Changing a nanobody against a YafQ family toxin

The starting design is a nanobody (VHH) modelled with all three CDR loops against its target, a type II toxin-antitoxin system YafQ family toxin from Actinomycetota.

Target sequence: MLRVAYTAKFQRDVKRLKKKHYDLGPLEALIDLVAQNTPEALEELRRRHNMHDLKGEWSGSRECHVANAGDWLVIWRDEDTFVIFQRTGSHDDLFR

Starting design: EVQLVESGGGLVQAGGFLRLSCELRGSVFSVLRMAWFRQAPGKEREFVAGMGLSTYYAEFVKGRFTISRDNAKSTVYLQMSSLKPEDTAIYFCARALTLTGARLPSAYDYWGRGTQVTVSS

Structure prediction before any mutation:
């Protein structure tokens, strides 16, 4: 299981979602899944959460969908021994 | 070896204040969630407060306690105020690598030895 870090911007994104009364449970479960870093977890992320690599200015980062409802994304970067969660929110919030 | 070291317990009068500290020592693993549990004599260990992505409090806390974290010191705090005799217990710090299962003792994989809090009337 990888060590998890959060950027300041990710923390601000989480506060915004909590203020909008989002249930953070699905996000917590997703972070646990990413941190597992097993072949099985990665396959679940790909198949059930549409995980893919980002391009351009986000090169080296990955994105997936948090839940099967709504427009809720998470962006993170893999480092050797840990993952850094960078952003979370709607597609418009992250790519506008 | 992972160790959790609690401190700050003691004897205090009802209505008083205490700040408990929990230092995480020797950890090379991810720390996703920290929590405080308490156990009074003859009772089961019960959830008090937890911190992961957000903070969570047991209903009986009712705003009297605040959990916080200082990542630079690898330390979690429990600021306790408006203490009541019913708060008398051994307070345990716990750590989990996962964010889910926040309120269950079984969701935590490392435990401190506890610090005694005694609230006199």

Residues are numbered sequentially along each chain, without an antibody numbering scheme. CDR1 lies against the target strand carrying Arg3 and Val4. CDR2 reaches the target's Tyr6 and its helical residues Lys18, Leu27, Glu28 and Ile31, while CDR3 meets the stretch from Glu28 to Asp32. All structures and outcomes here come from computation, with no affinity measured. Each mutant changes one binder residue in the running best, initially the starting design, and is compared with it.

What does L99K do? Leu99 in CDR3 rests against the target's Glu28 and Ile31, and its backbone hydrogen-bonds to Asp32. The mutant is predicted to bind far more weakly and has no reliable pose. Despite the acidic neighbors, the spot probably needs nonpolar cover for Ile31, which lysine supplies poorly.

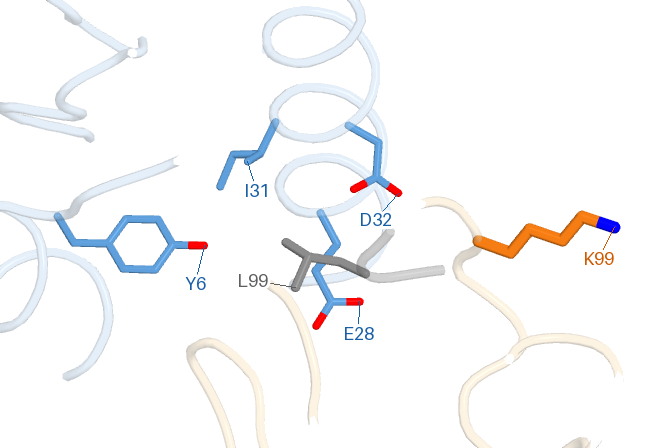
L99K overlaid on the earlier pose, with the old side chain gray, the new one orange, and target Tyr6, Glu28, Ile31 and Asp32 blue. These views use one predicted model apiece and draw its polar contacts as dashes; the text goes by what most predictions agree on, which may be fewer bonds.

How does S30L fare? Ser30 in CDR1 touches the target's Arg3 and hydrogen-bonds to the backbone of Val4. This mutant ranks lower, and its placement is uncertain. Leucine may be too bulky so close to the strand.

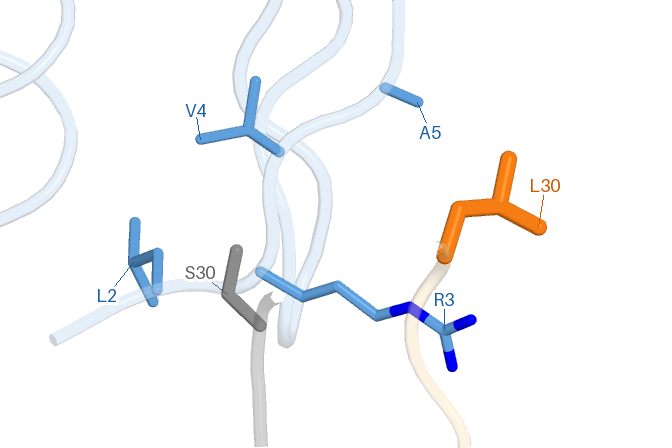
S30L overlaid on the earlier pose, beside target Arg3, Val4 and Ala5.

What comes of T55E? Thr55 in CDR2 only grazes the target's Lys18. Predicted affinity is higher, so this becomes the running best. Glu55 makes no consistent contact, while the binder's Phe29 gains the target's Phe82 and Ser54 loses its hold on Lys18. Attraction to that lysine is plausible, but these contacts do not explain the gain.

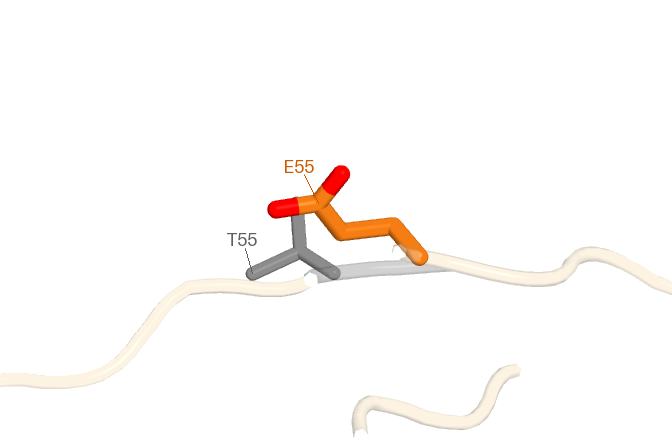
T55E, with no target residue near enough to draw.

What about L32P? The binder's Leu32, in CDR1, leans on the target's Val4. The mutant ranks about the same and is not kept. Pro32 has no lasting contact and Ser30 loses its bond to Val4, but the backbones of Leu53 and Ser54 gain hydrogen bonds to the target's Glu28, perhaps compensating.

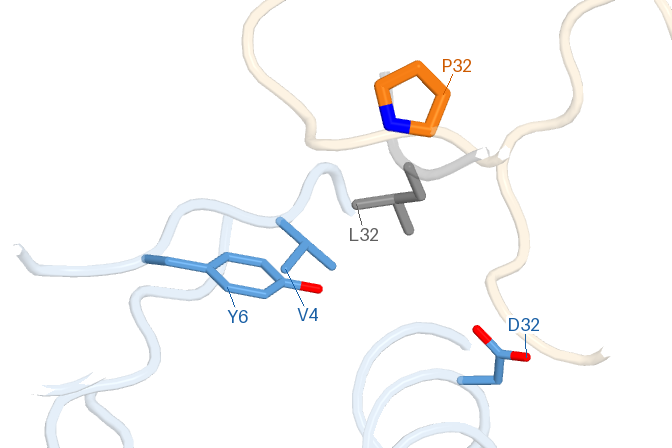
L32P with target Val4, Tyr6 and Asp32.

How does L99F compare? Leu99 still sits over the target's Glu28 and Ile31, with its backbone bonded to Asp32. The mutant is expected to be a stronger binder and is carried forward. Phe99 keeps those contacts and also packs against Asp32, suggesting that a broad ring covers this helix face better. Elsewhere, Leu53 gains a backbone bond to the target's Glu28, while Ser30 loses its bond to Val4 and Thr100 leaves Ala29.

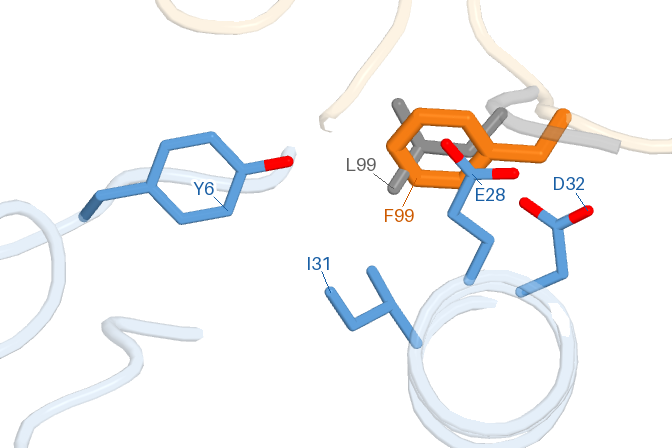
L99F with target Tyr6, Glu28, Ile31 and Asp32.

What follows from L53F? Leu53 in CDR2 nestles against the target's Tyr6, Leu27 and Glu28, with backbone hydrogen bonds to Lys18 and Glu28. The change is expected to reduce affinity. Phe53 retains all this and also reaches Val14, Leu24 and Ile31, so the contacts alone do not explain the loss. The ring may crowd this hydrophobic patch.

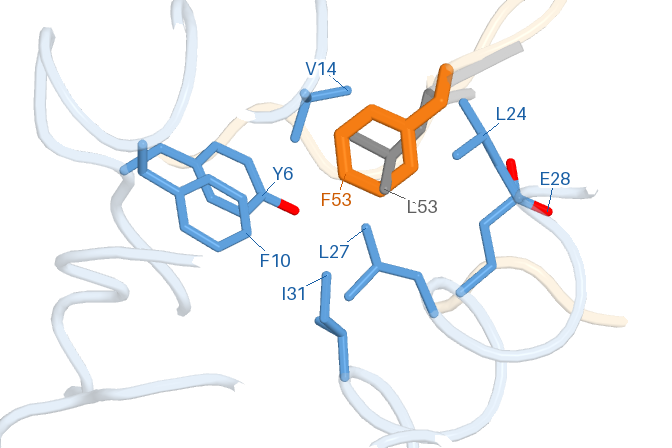
L53F among target Tyr6, Val14, Leu24, Leu27, Glu28 and Ile31.

How does F99N turn out? Phe99 covers the target's Glu28, Ile31 and Asp32. The mutant ranks far lower, with no dependable pose. A small polar amide presumably cannot replace the ring's nonpolar surface.

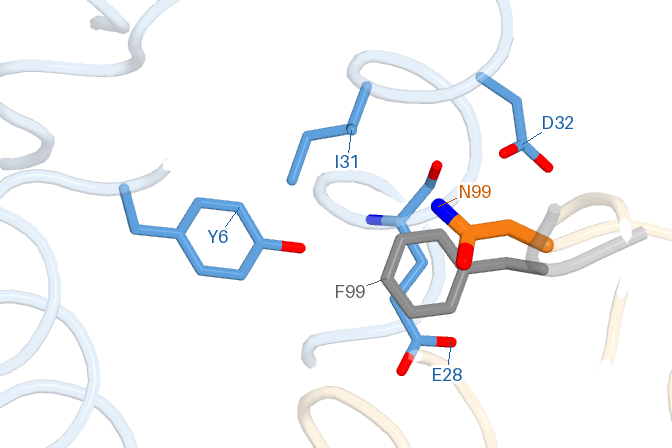
F99N overlaid on the earlier pose, near target Glu28, Ile31 and Asp32.

What happens with G52K? Gly52 in CDR2 just brushes the target's Glu28. Predicted affinity is much lower, and no trustworthy pose emerges. Lysine could in principle pair with the glutamate, but there may be no room for it, or the loop may need glycine's flexibility.

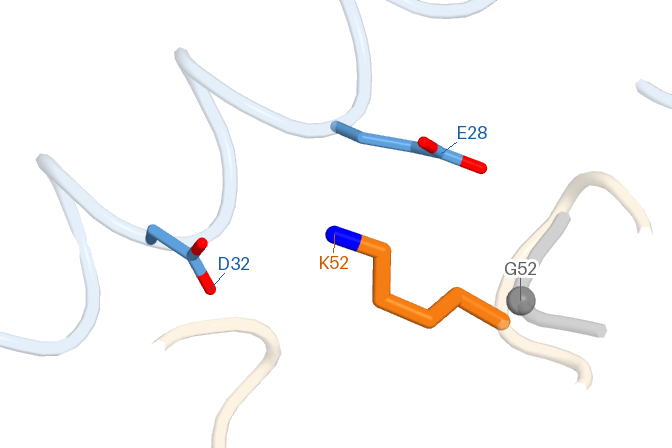
G52K with target Glu28 and Asp32.

Where does L53Y rank? Leu53 contacts the target's Tyr6, Leu27 and Glu28. This mutant is expected to be a much weaker binder and cannot be placed with confidence. Tyrosine probably adds to phenylalanine's bulk the cost of burying a hydroxyl among nonpolar residues.

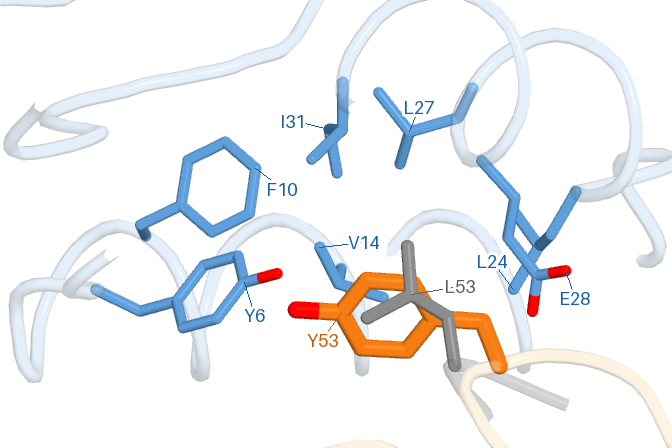
L53Y among target Tyr6, Val14, Leu24, Leu27 and Ile31.

And L53I? The same leucine also bonds through its backbone to the target's Lys18 and Glu28. The mutant is predicted to bind far more weakly. Ile53 touches Tyr6, Leu24, Leu27, Glu28 and Ile31 but loses those bonds, and Thr100 loses its bonds to Asp32. The binder's Leu32 and Leu97 pick up the target's Asp32 and Met1, respectively. Branching next to the backbone may shift the loop, and the whole nanobody with it.

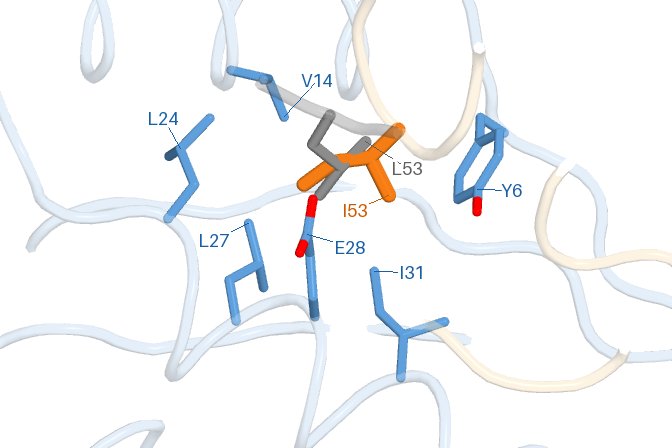
L53I among target Tyr6, Leu24, Leu27, Glu28 and Ile31.

What is the effect of T100A? Thr100 in CDR3 hydrogen-bonds to the target's Asp32 through both side chain and backbone. The change is expected to enhance affinity and joins the running best. Ala100 keeps only the backbone bond. The contacts offer no clear reason for the gain, though the hydroxyl's bond may not repay the cost of shedding water.

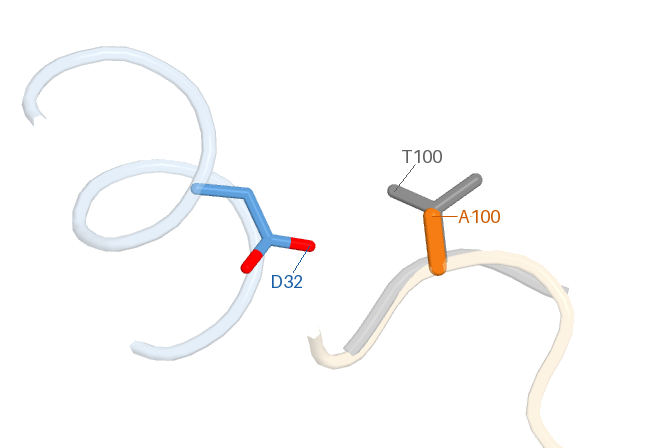
T100A with target Asp32.

How does F99N fare alongside Ala100? Phe99 again lies across the target's Glu28, Ile31 and Asp32. Predicted affinity is far lower here too, with no reliable pose. The neighboring alanine apparently does not make up for the missing ring.

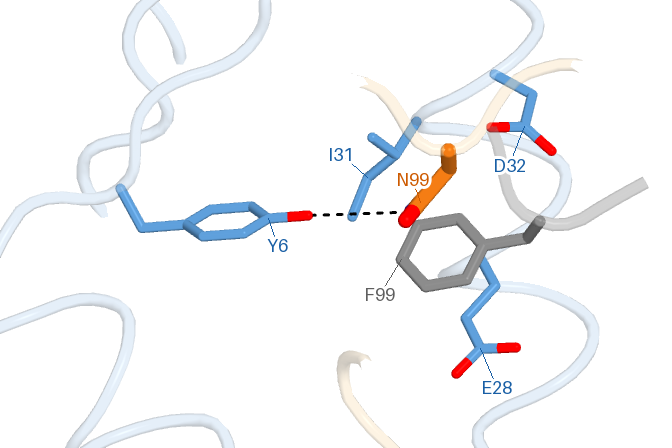
F99N in the Ala100 design, with target Glu28, Ile31 and Asp32.

What does S54Y bring? Ser54 in CDR2 lightly touches the target's Lys18, Leu24 and Glu28. The mutant ranks much lower. Tyr54 packs against Lys18 and Leu24, but Leu53 loses its backbone bond to Lys18 and Tyr56 its hydrogen bond to Glu28. The large ring likely pushes CDR2 out of position.

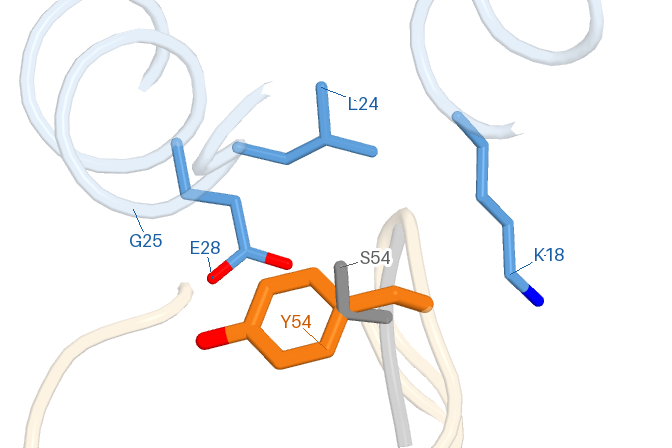
S54Y with target Lys18, Leu24 and Glu28.

What results from F29I? The binder's Phe29, in CDR1, rests on the target's Arg3 and Phe82. Predicted affinity is essentially unchanged, and Phe29 stays. Ile29 keeps Arg3 but loses Phe82, so that aromatic contact seems to contribute little.

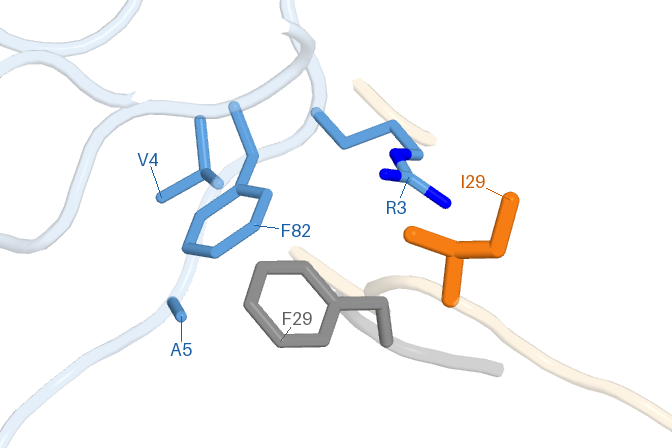
F29I with target Arg3 and Phe82.

How does F99I do? Phe99 spans the target's Glu28, Ile31 and Asp32. The mutant is expected to be a far weaker binder, and its pose is uncertain. Since leucine does give a pose here, shape seems to matter as well as hydrophobicity, with isoleucine branching too near the backbone.

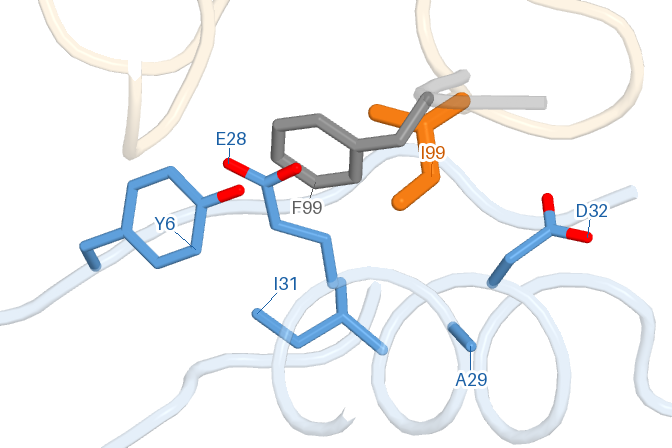
F99I with target Glu28, Ile31 and Asp32.

What happens with S30G? In the running best, Ser30 touches the target's Val4 and once more hydrogen-bonds to its backbone. The mutant is predicted to bind more tightly and is kept. Gly30 only skims Arg3 and Val4, but the backbone of the binder's Phe29 gains a hydrogen bond to Arg3. Removing the side chain may let CDR1 settle against the strand, consistent with leucine's lower rank here. The binder's Arg95 also comes near Arg3, a potentially repulsive pairing.

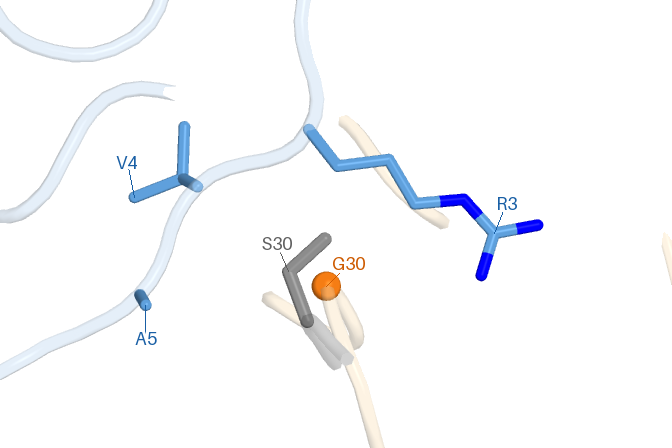
S30G with target Arg3, Val4 and Ala5.

What does F99R do? Phe99 lies on the target's Ile31, flanked by the acidic Glu28 and Asp32. The change is expected to reduce affinity sharply, and no convincing pose is found. As with lysine, opposite charge seems no substitute for well-fitted nonpolar packing.

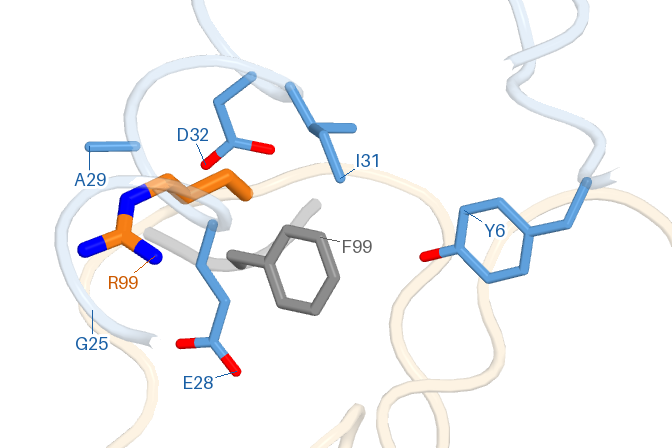
F99R overlaid on the earlier pose, near target Glu28, Ile31 and Asp32.

The best design overall carries S30G, T55E, L99F and T100A. It ranks far higher than the start, and its interface is predicted with confidence. In this model Glu55 forms a salt bridge with the target's Lys18, which was absent when that change first appeared.

Final design: EVQLVESGGGLVQAGGFLRLSCELRGSVFGVLRMAWFRQAPGKEREFVAGMGLSEYYAEFVKGRFTISRDNAKSTVYLQMSSLKPEDTAIYFCARALTFAGARLPSAYDYWGRGTQVTVSS

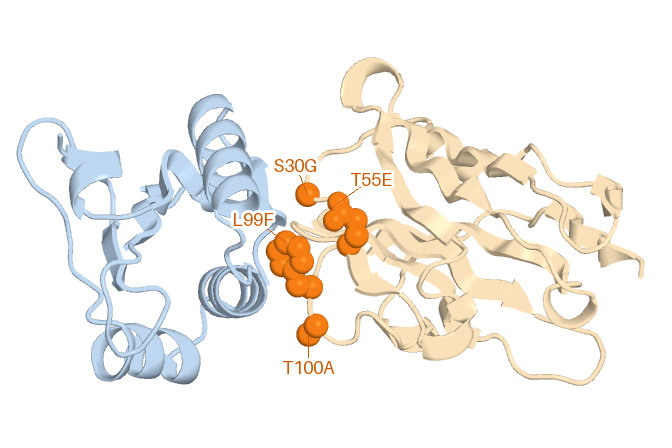
The whole final complex, with the target pale blue, the binder pale orange and the changed side chains as orange spheres.

The predictions favor a binder built around well-fitted hydrophobic side chains at positions 53 and 99. At 53, leucine suits the target patch of Tyr6, Val14, Leu24 and Leu27, with its backbone bonded to Lys18 and Glu28. Phenylalanine ranks lower there, and tyrosine and isoleucine far lower. At 99, phenylalanine is preferred over the target's Glu28, Ile31 and Asp32, with leucine second. Lysine, arginine, asparagine and isoleucine are the ones to avoid.

Around these anchors the predictions favor small binder residues: glycine at 30 beside the target's strand, glycine at 52 and serine at 54 in CDR2, and alanine at 100, whose backbone holds Asp32. The bulkier residues tried at 30, 52 and 54 all rank lower. Glutamate is favored at 55 near the target's Lys18, and Tyr56, never varied, bonds to Glu28. Binder positions 29 and 32 tolerate the changes tried. Across this surface, the models appear to reward shape and preserved backbone hydrogen bonds more than extra contacts or positive charges placed by the acidic helix.